Designing a nanobody against an acyl-CoA thioesterase

Target, an acyl-CoA thioesterase from Deinococci: MSDTAPLEQDPGAQPRGPVTSIDLQLRFGDTDALGHVNNAVYASYAELGRVDFVERLRLPAGSFILARLAMDFRRQVKLGERCRITTEVARLGTTSVTMRQVMYAEDEVACEFEAVAVWFDYAANRPVPIPPEARARLLGHD

Starting nanobody, numbered sequentially rather than by an antibody scheme: EVQLVESGGGLVQAGGSLRLSCVASGIISNDNPMAWYRQPPGNERDWVATILRGVTAYADSVKGRFTVSRDNAKNTLYLQMNSLEPEDTATYYCWDYRRQIWGQGTLVTVSS

The two are predicted to dock like this:
């Protein structure tokens, strides 16, 4: 993957495409000895949010491979809290998409994510340009 | 080479329940997301539910009615389907994200 473009592409950047949201069902095994969600499990929550996003856009199953995930933890989350994660496109490159995701617990921001995923051709075993139809769907209006 | 075999489909009246199983011929682990998809007659495959490390996500149309679960010791993925509606009629497939393989499907028919 050669696309290392910045998170934002223009000075007036606003969410331009669809924003999806899924509810997360937390489990006892997700928590540490203090009753808080283990930081390592947040990557799984983010992955499920991206799966939901891709599926709601009706993109082919397994179209993307994660290249980078950054996480900013804003508060701890306890078992029993109502959680959801949102996903939207922040930037679209030739082979890659940068997604902004936010996990909420009781409607408060708990974790913010930046995920870079690449469109991947498993038969050819390499990143390839995002197809035009997929690009339009990712942008929500093209 | 790992294969996925779905079972448990059949004919059921609206309001009824079914439990689907997907048995993998190889090891699946908590780090391996697994999903159920369905293909209504004459339509594309639609996502139903995904499970990763016990965390689950559902399509809006099935939320609250369907529950995905897994038993890694048996290499099996389950889909419990309650309060079935005629719109749930489809061939149900399991999907292994890491291996990029589909099962052959099991048909569910919900009659009114």
């Amino acid at each position: 993957m050669s696309d290392t473009a910045p998170l934002e592409q223009d000075p007036g950047a606003q969410p331009r495409g669809p924003v999806t949201s899924i509810d997360l069902q937390l489990r006892f095994g997700d928590t540490d000895a203090l009753g808080h969600v283990n930081n390592a499990v947040y990557a799984s929550y983010a992955e499920l949010g991206r799966v939901d996003f891709v599926e709601r856009l009706r993109l082919p199953a397994g179209s993307f491979i994660l290249a980078r995930l950054a996480m900013d933890f804003r508060r701890q989350v306890k078992l029993g809290e109502r959680c959801r994660i949102t996903t939207e496109v922040a930037r679209l490159g030739t082979t890659s998409v940068t997604m902004r995701q936010v996990m909420y617990a009781e409607d408060e921001v708990a974790c913010e994510f930046e995920a870079v995923a690449v469109w991947f051709d498993y038969a050819a075993n390499r990143p390839v340009p995002i197809p035009p139809e997929a690009r339009a769907r990712l942008l929500g209006h093209d | 080479e790992v294969q996925l075999v779905e079972s448990g489909g059949g004919l059921v009246q609206a309001g009824g329940s079914l439990r689907l199983s997907c048995v993998a011929s190889g090891i699946i682990s908590n780090d391996n997301p697994m999903a159920w998809y369905r293909q209504p007659p004459g339509n594309e495959r639609d996502w139903v539910a995904t499970i990763l490390r016990g965390v689950t996500a559902y399509a809006d149309s099935v939320k609250g009615r369907f529950t995905v679960s897994r038993d890694n010791a048996k290499n099996t993925l389950y889909l419990q389907m309650n309060s079935l509606e005629p719109e749930d009629t489809a061939t149900y497939y399991c999907w292994d994200y890491r291996r990029q393989i589909w099962g052959q499907g099991t048909l569910v028919t919900v009659s009114s």

All structures and binding effects here were computed, not measured, and may be mistaken.

1. Changing the binder's L to F at position 52 gave a far poorer predicted binder, so the starting design remained the baseline. In CDR2, L52 had rested against target S44 and E47. The variant could not be placed reliably, leaving no new contacts to explain the drop.

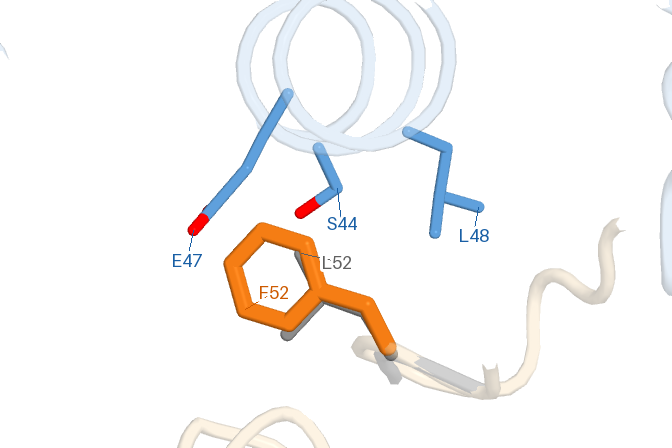
L to F at position 52, overlaid on the earlier pose, with the old side chain gray, the new one orange, and target S44, E47 and L48 blue. Dashes in these pictures mark polar contacts in a single prediction; the discussion ignores those that don't recur across predictions.

2. R to H at position 98, in CDR3, scored above the baseline and was kept. A salt bridge to target E47 became a hydrogen bond, and binder P33 settled against E47, while binder G54 lost a backbone hydrogen bond to target R27. The shorter histidine may have allowed a closer fit around E47.

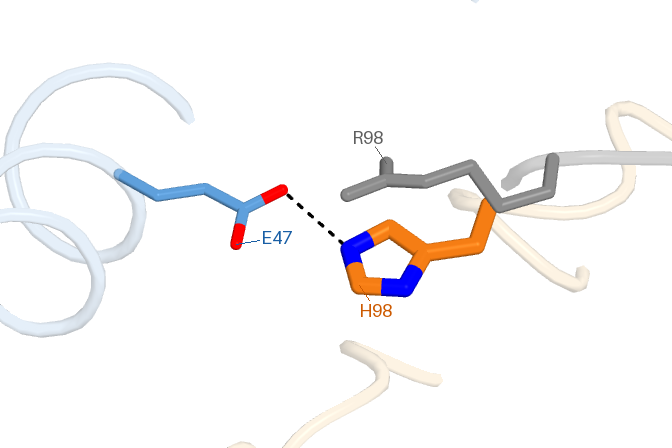
R to H at position 98, beside target E47.

3. A to Y at position 57, in CDR2, was computed to be unfavorable and was dropped. Alanine had only grazed target I22, D52 and R56. Tyrosine lay against target I22, L48, D52 and E55, hydrogen-bonding to E55 and the D52 backbone. These added contacts did not explain the decline, though accommodating the ring may have carried a cost.

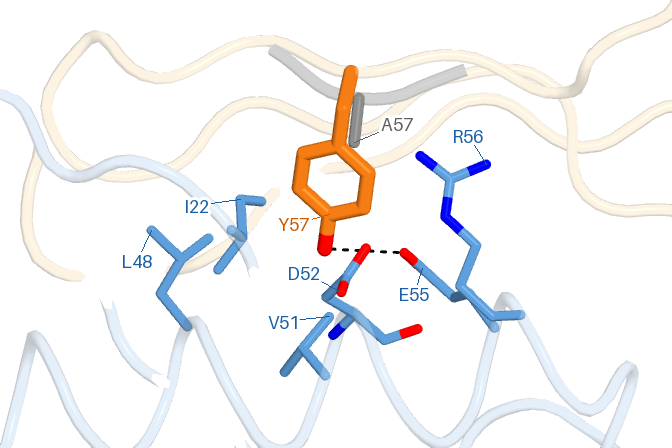
A to Y at position 57, among target I22, L48, D52 and E55.

4. With A to D at position 57, predicted affinity was much lower, and alanine stayed. No dependable pose emerged. A carboxylate near the target's acidic D52 and nonpolar I22 would plausibly face repulsion and a penalty for shedding water.

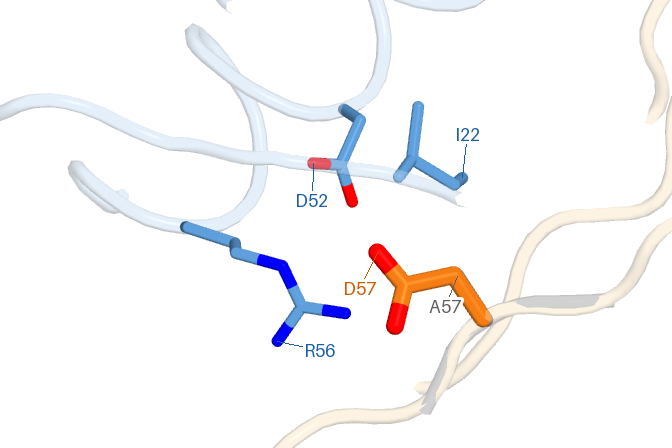
A to D at position 57, overlaid on the earlier pose near target I22, D52 and R56.

5. N to S at position 30 and Y to H at position 97 together made a better predicted binder, the new baseline. In CDR1, S30 hydrogen-bonded to target R27, which asparagine had scarcely reached. In CDR3, H97 kept tyrosine's contact with target V51 but not its hydrogen bond to E55. Neither change could be credited separately.

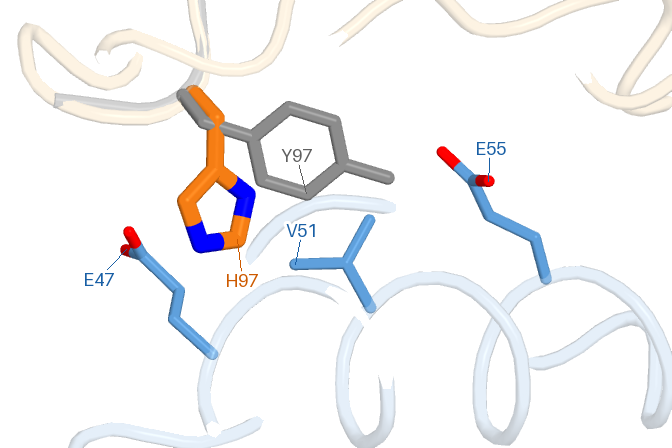
Y to H at position 97, with target E47, V51 and E55.

6. R to Y at position 53, in CDR2, scored far below the baseline and was discarded. Arginine had formed a salt bridge with target D30, despite lying against the target's positive R27. Tyrosine still touched R27 and added a hydrogen bond to target S44, but the bridge vanished, as did binder T50's packing against target E55. The charge pair probably mattered more than the new bond.

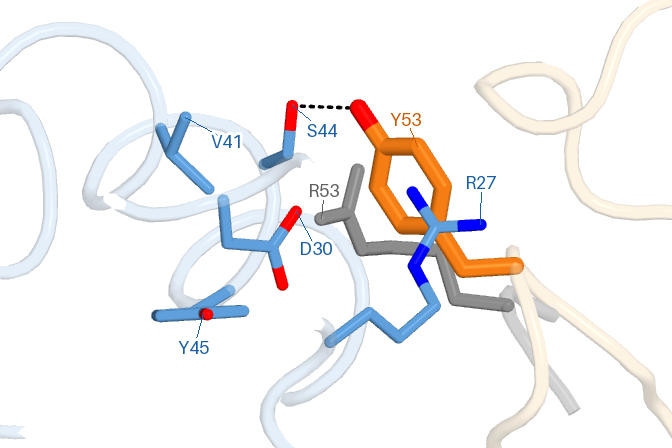
R to Y at position 53, near target R27, D30 and S44.

7. D to G at position 31 with Q to E at position 100 was computed to be strongly unfavorable, and neither was kept. Glycine removed a CDR1 salt bridge to target R27. In CDR3, glutamate only brushed target G62 and Y122, whereas glutamine had packed against Y122 and hydrogen-bonded to it. Either loss could have been responsible.

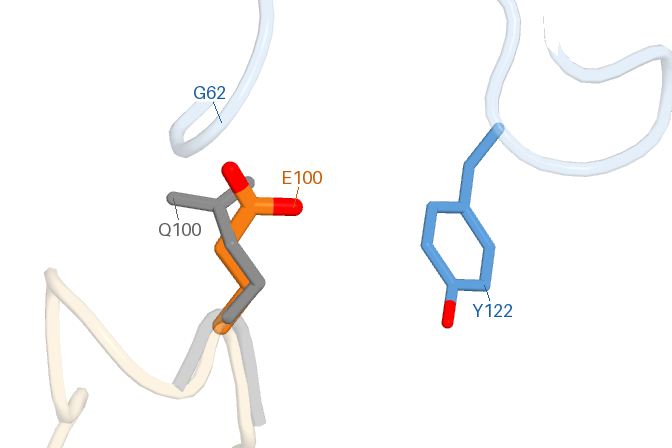
Q to E at position 100, beside target G62 and Y122.

8. Predicted affinity was higher after L to Q at position 52, which joined the baseline. Glutamine preserved leucine's contact with target L48 and added a hydrogen bond to the backbone of target S44. That bond may have outweighed binder H98's lost packing on target E47 and a new like-charge approach between binder E44 and target E133.

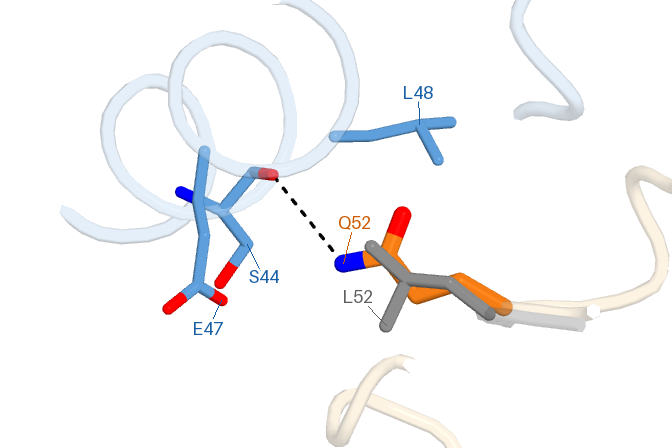
L to Q at position 52, with target S44, E47 and L48.

9. A design combining P to K at position 33, T to I at position 50 and Y to L at position 58 scored far below the baseline and was set aside. Binder P33 had lain against target E47 and V51, T50 had hydrogen-bonded to target E55, and Y58 had hardly met target R56. With no credible pose, this design alone could not show which change did the harm.

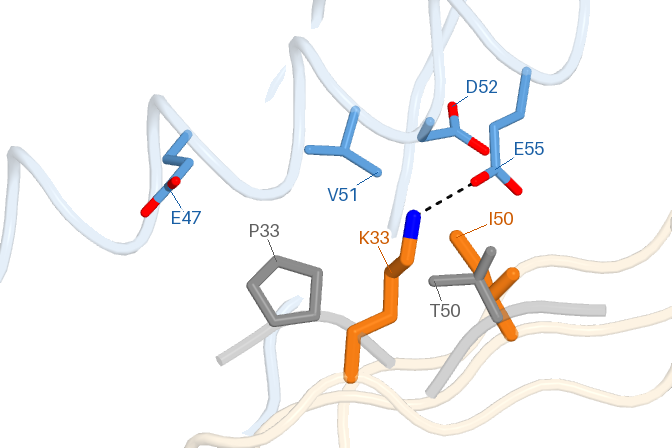
P to K at position 33 and T to I at position 50, with target E47, V51, D52 and E55.

10. R to K at position 53 left predicted affinity about the same, so the baseline kept arginine. Lysine retained both the contact with target R27 and the salt bridge to D30. Set beside the tyrosine result, this suggested that a positive charge on a long side chain was the useful feature.

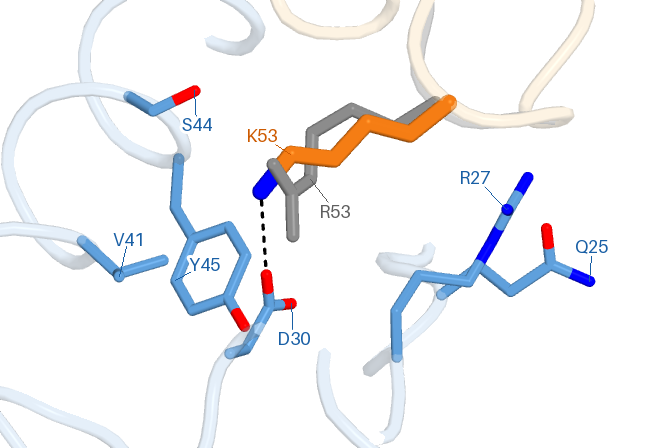
R to K at position 53, near target Q25, R27 and D30.

11. P to E at position 33, in CDR1, produced a much poorer predicted binder and was rejected. Proline had fitted against target E47 and V51, but the variant had no trustworthy pose. Placing a charge beside nonpolar V51 may have been costly, as may losing proline's rigidity.

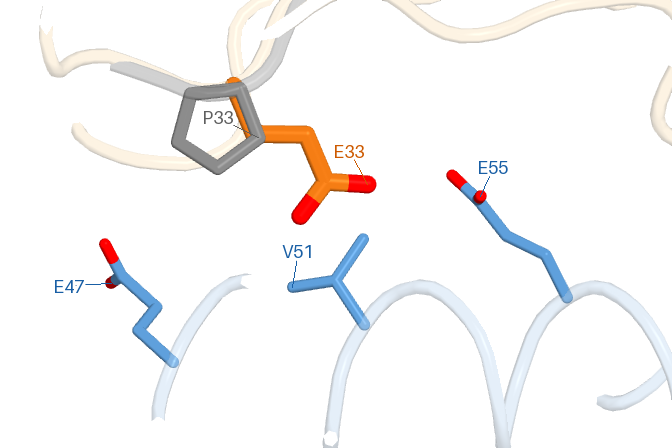
P to E at position 33, overlaid on the earlier pose near target E47, V51 and E55.

12. P to K at position 33, on its own, scored far below the baseline, and proline remained. Again the binder could not be confidently positioned. Lysine might have paired with target E47, yet both charges fared badly, suggesting that this site favored proline's compact, uncharged ring.

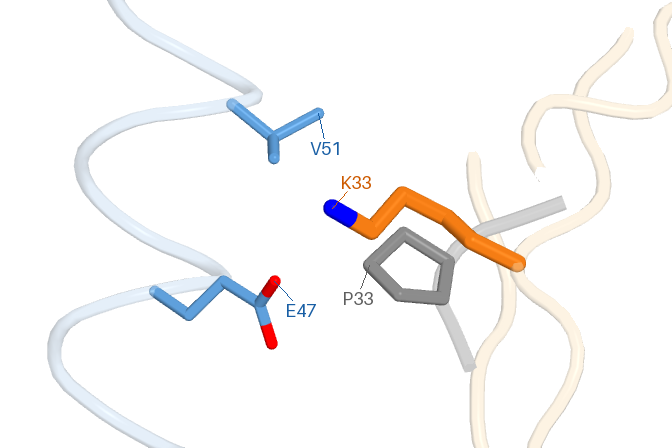
P to K at position 33, beside target E47 and V51.

13. Q to Y at position 52, G to A at position 54 and A to S at position 57 were jointly computed to be favorable and entered the baseline. Y52 still contacted target L48 but gave up the bond to target S44. The backbone of A54 hydrogen-bonded to target Q25, which glycine had only skimmed, while S57 touched the target lightly, as alanine had. Binder R53 also bonded to the Q25 backbone, and binder D46 gained a salt bridge to target R58. Firmer anchoring around Q25 may have helped, though no single change was isolated.

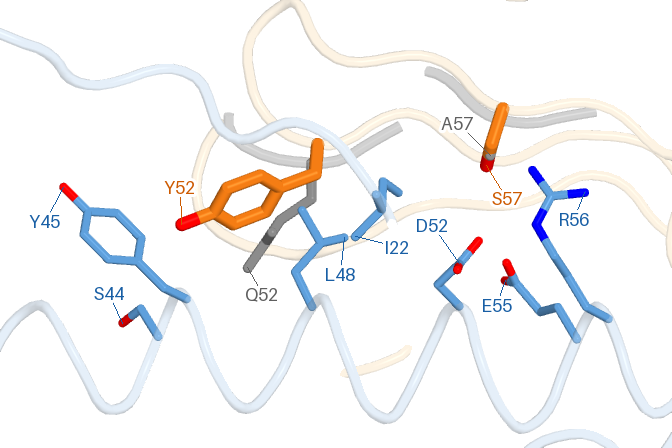
Q to Y at position 52 and A to S at position 57, with target S44, L48, D52, E55 and R56.

14. Predicted affinity was far lower with T to A at position 50, so this CDR2 threonine stayed. It had both pressed against target E55 and hydrogen-bonded to it. The variant's pose was uncertain, but losing a hydroxyl suited to that carboxylate was a likely cause.

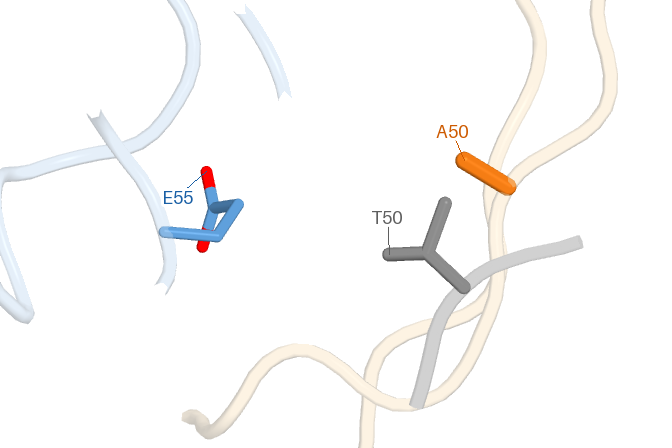
T to A at position 50, beside target E55.

15. S to Y at position 30, A to W at position 54 and H to R at position 98 together scored below the baseline and were not adopted. Y30 lost serine's hydrogen bond to target R27 and found no stable partner. W54 spread across target Q25, R27 and D30, and R98 restored the salt bridge to target E47. Arginine had already ranked behind histidine here, so the reversal may have contributed.

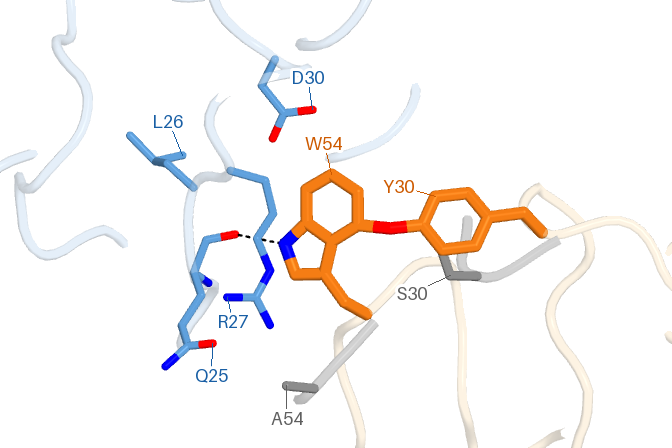
A to W at position 54 and S to Y at position 30, with target Q25, L26, R27 and D30.

16. P to H at position 33 plus Y to R at position 52 made a poorer predicted binder, leaving the baseline intact. H33 kept proline's contact with target V51 and also reached E47 and L48. R52 stayed against target L48 and hydrogen-bonded to S44, while binder H97 lost contact with target E47. This mix did not clearly explain the result.

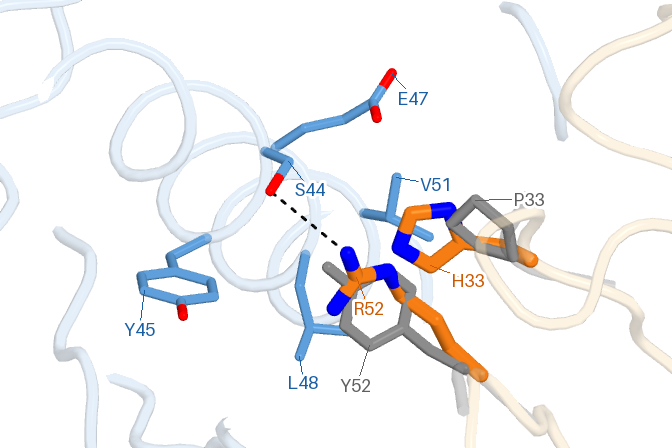
P to H at position 33 and Y to R at position 52, with target S44, E47, L48 and V51.

17. P to M at position 33 with T to Y at position 50 was computed to be highly unfavorable, and both were dropped. M33 added contact with target L48, while Y50 left target E55 for I22, L48 and D52. Binder Y37 picked up E55, but hydrogen bonds from binder W47 to E55 and from binder R53 and A54 to target Q25 disappeared. The added bulk may have shifted the binder.

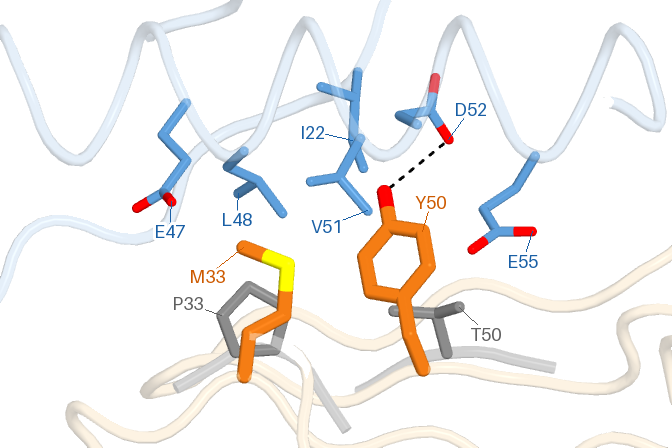
T to Y at position 50 and P to M at position 33, among target I22, L48, V51, D52 and E55.

18. Y to M at position 52 scored about level with the baseline, which kept tyrosine. Methionine touched target S44 and Y45 as well as L48, but binder S30 and R53 lost hydrogen bonds to target R27 and Q25, respectively. The gains and losses apparently balanced.

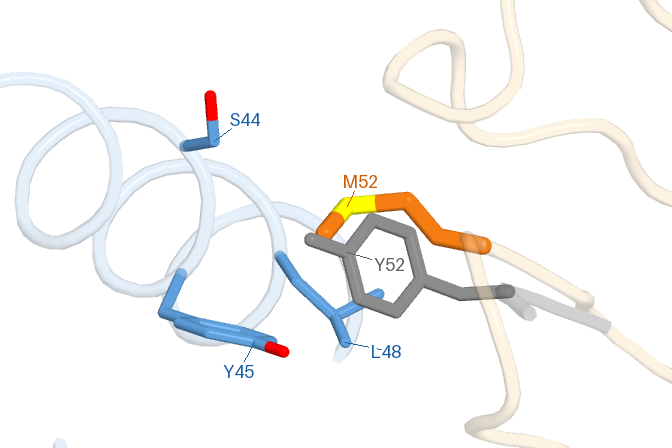
Y to M at position 52, with target S44, Y45 and L48.

Design 13 was the best overall, a far better predicted binder than the start, with a confidently modelled interface. It carried S30, Y52, A54, S57, H97 and H98 as its changes.

Final sequence: EVQLVESGGGLVQAGGSLRLSCVASGIISSDNPMAWYRQPPGNERDWVATIYRAVTSYADSVKGRFTVSRDNAKNTLYLQMNSLEPEDTATYYCWDHHRQIWGQGTLVTVSS

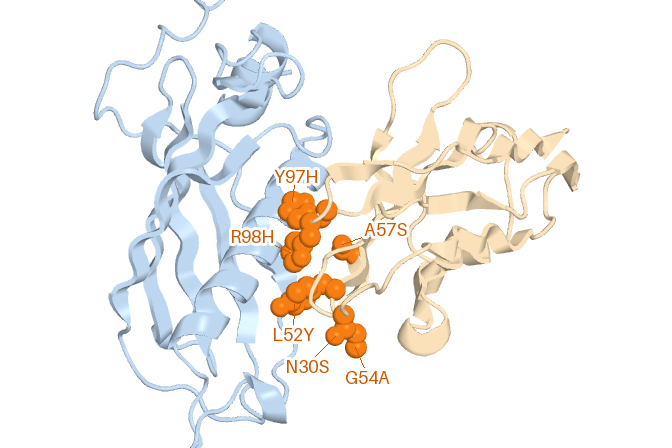
The final complex, with the target pale blue, the binder pale orange and side chains that differ from the start as orange spheres.

The predictions favored well-placed polar partners for this target's charged residues. The clearest were the binder's threonine at position 50, facing target E55, and arginine or lysine at 53, facing target D30. They also favored proline at 33 against target V51 and histidine over arginine at 98 beside target E47. Binder S30, D31, A54, H97 and Q100 were supported only by combined changes, while W47, W95 and W102 supplied aromatic packing that was never varied. Position 52, against target L48, accepted glutamine, tyrosine or methionine, although phenylalanine fared badly in the starting design.

The predictions argued against a charge at binder position 33, an acidic or bulky residue at 57, and the loss of threonine at 50 or the positive charge at 53. Larger side chains often touched more of the target without raising predicted affinity.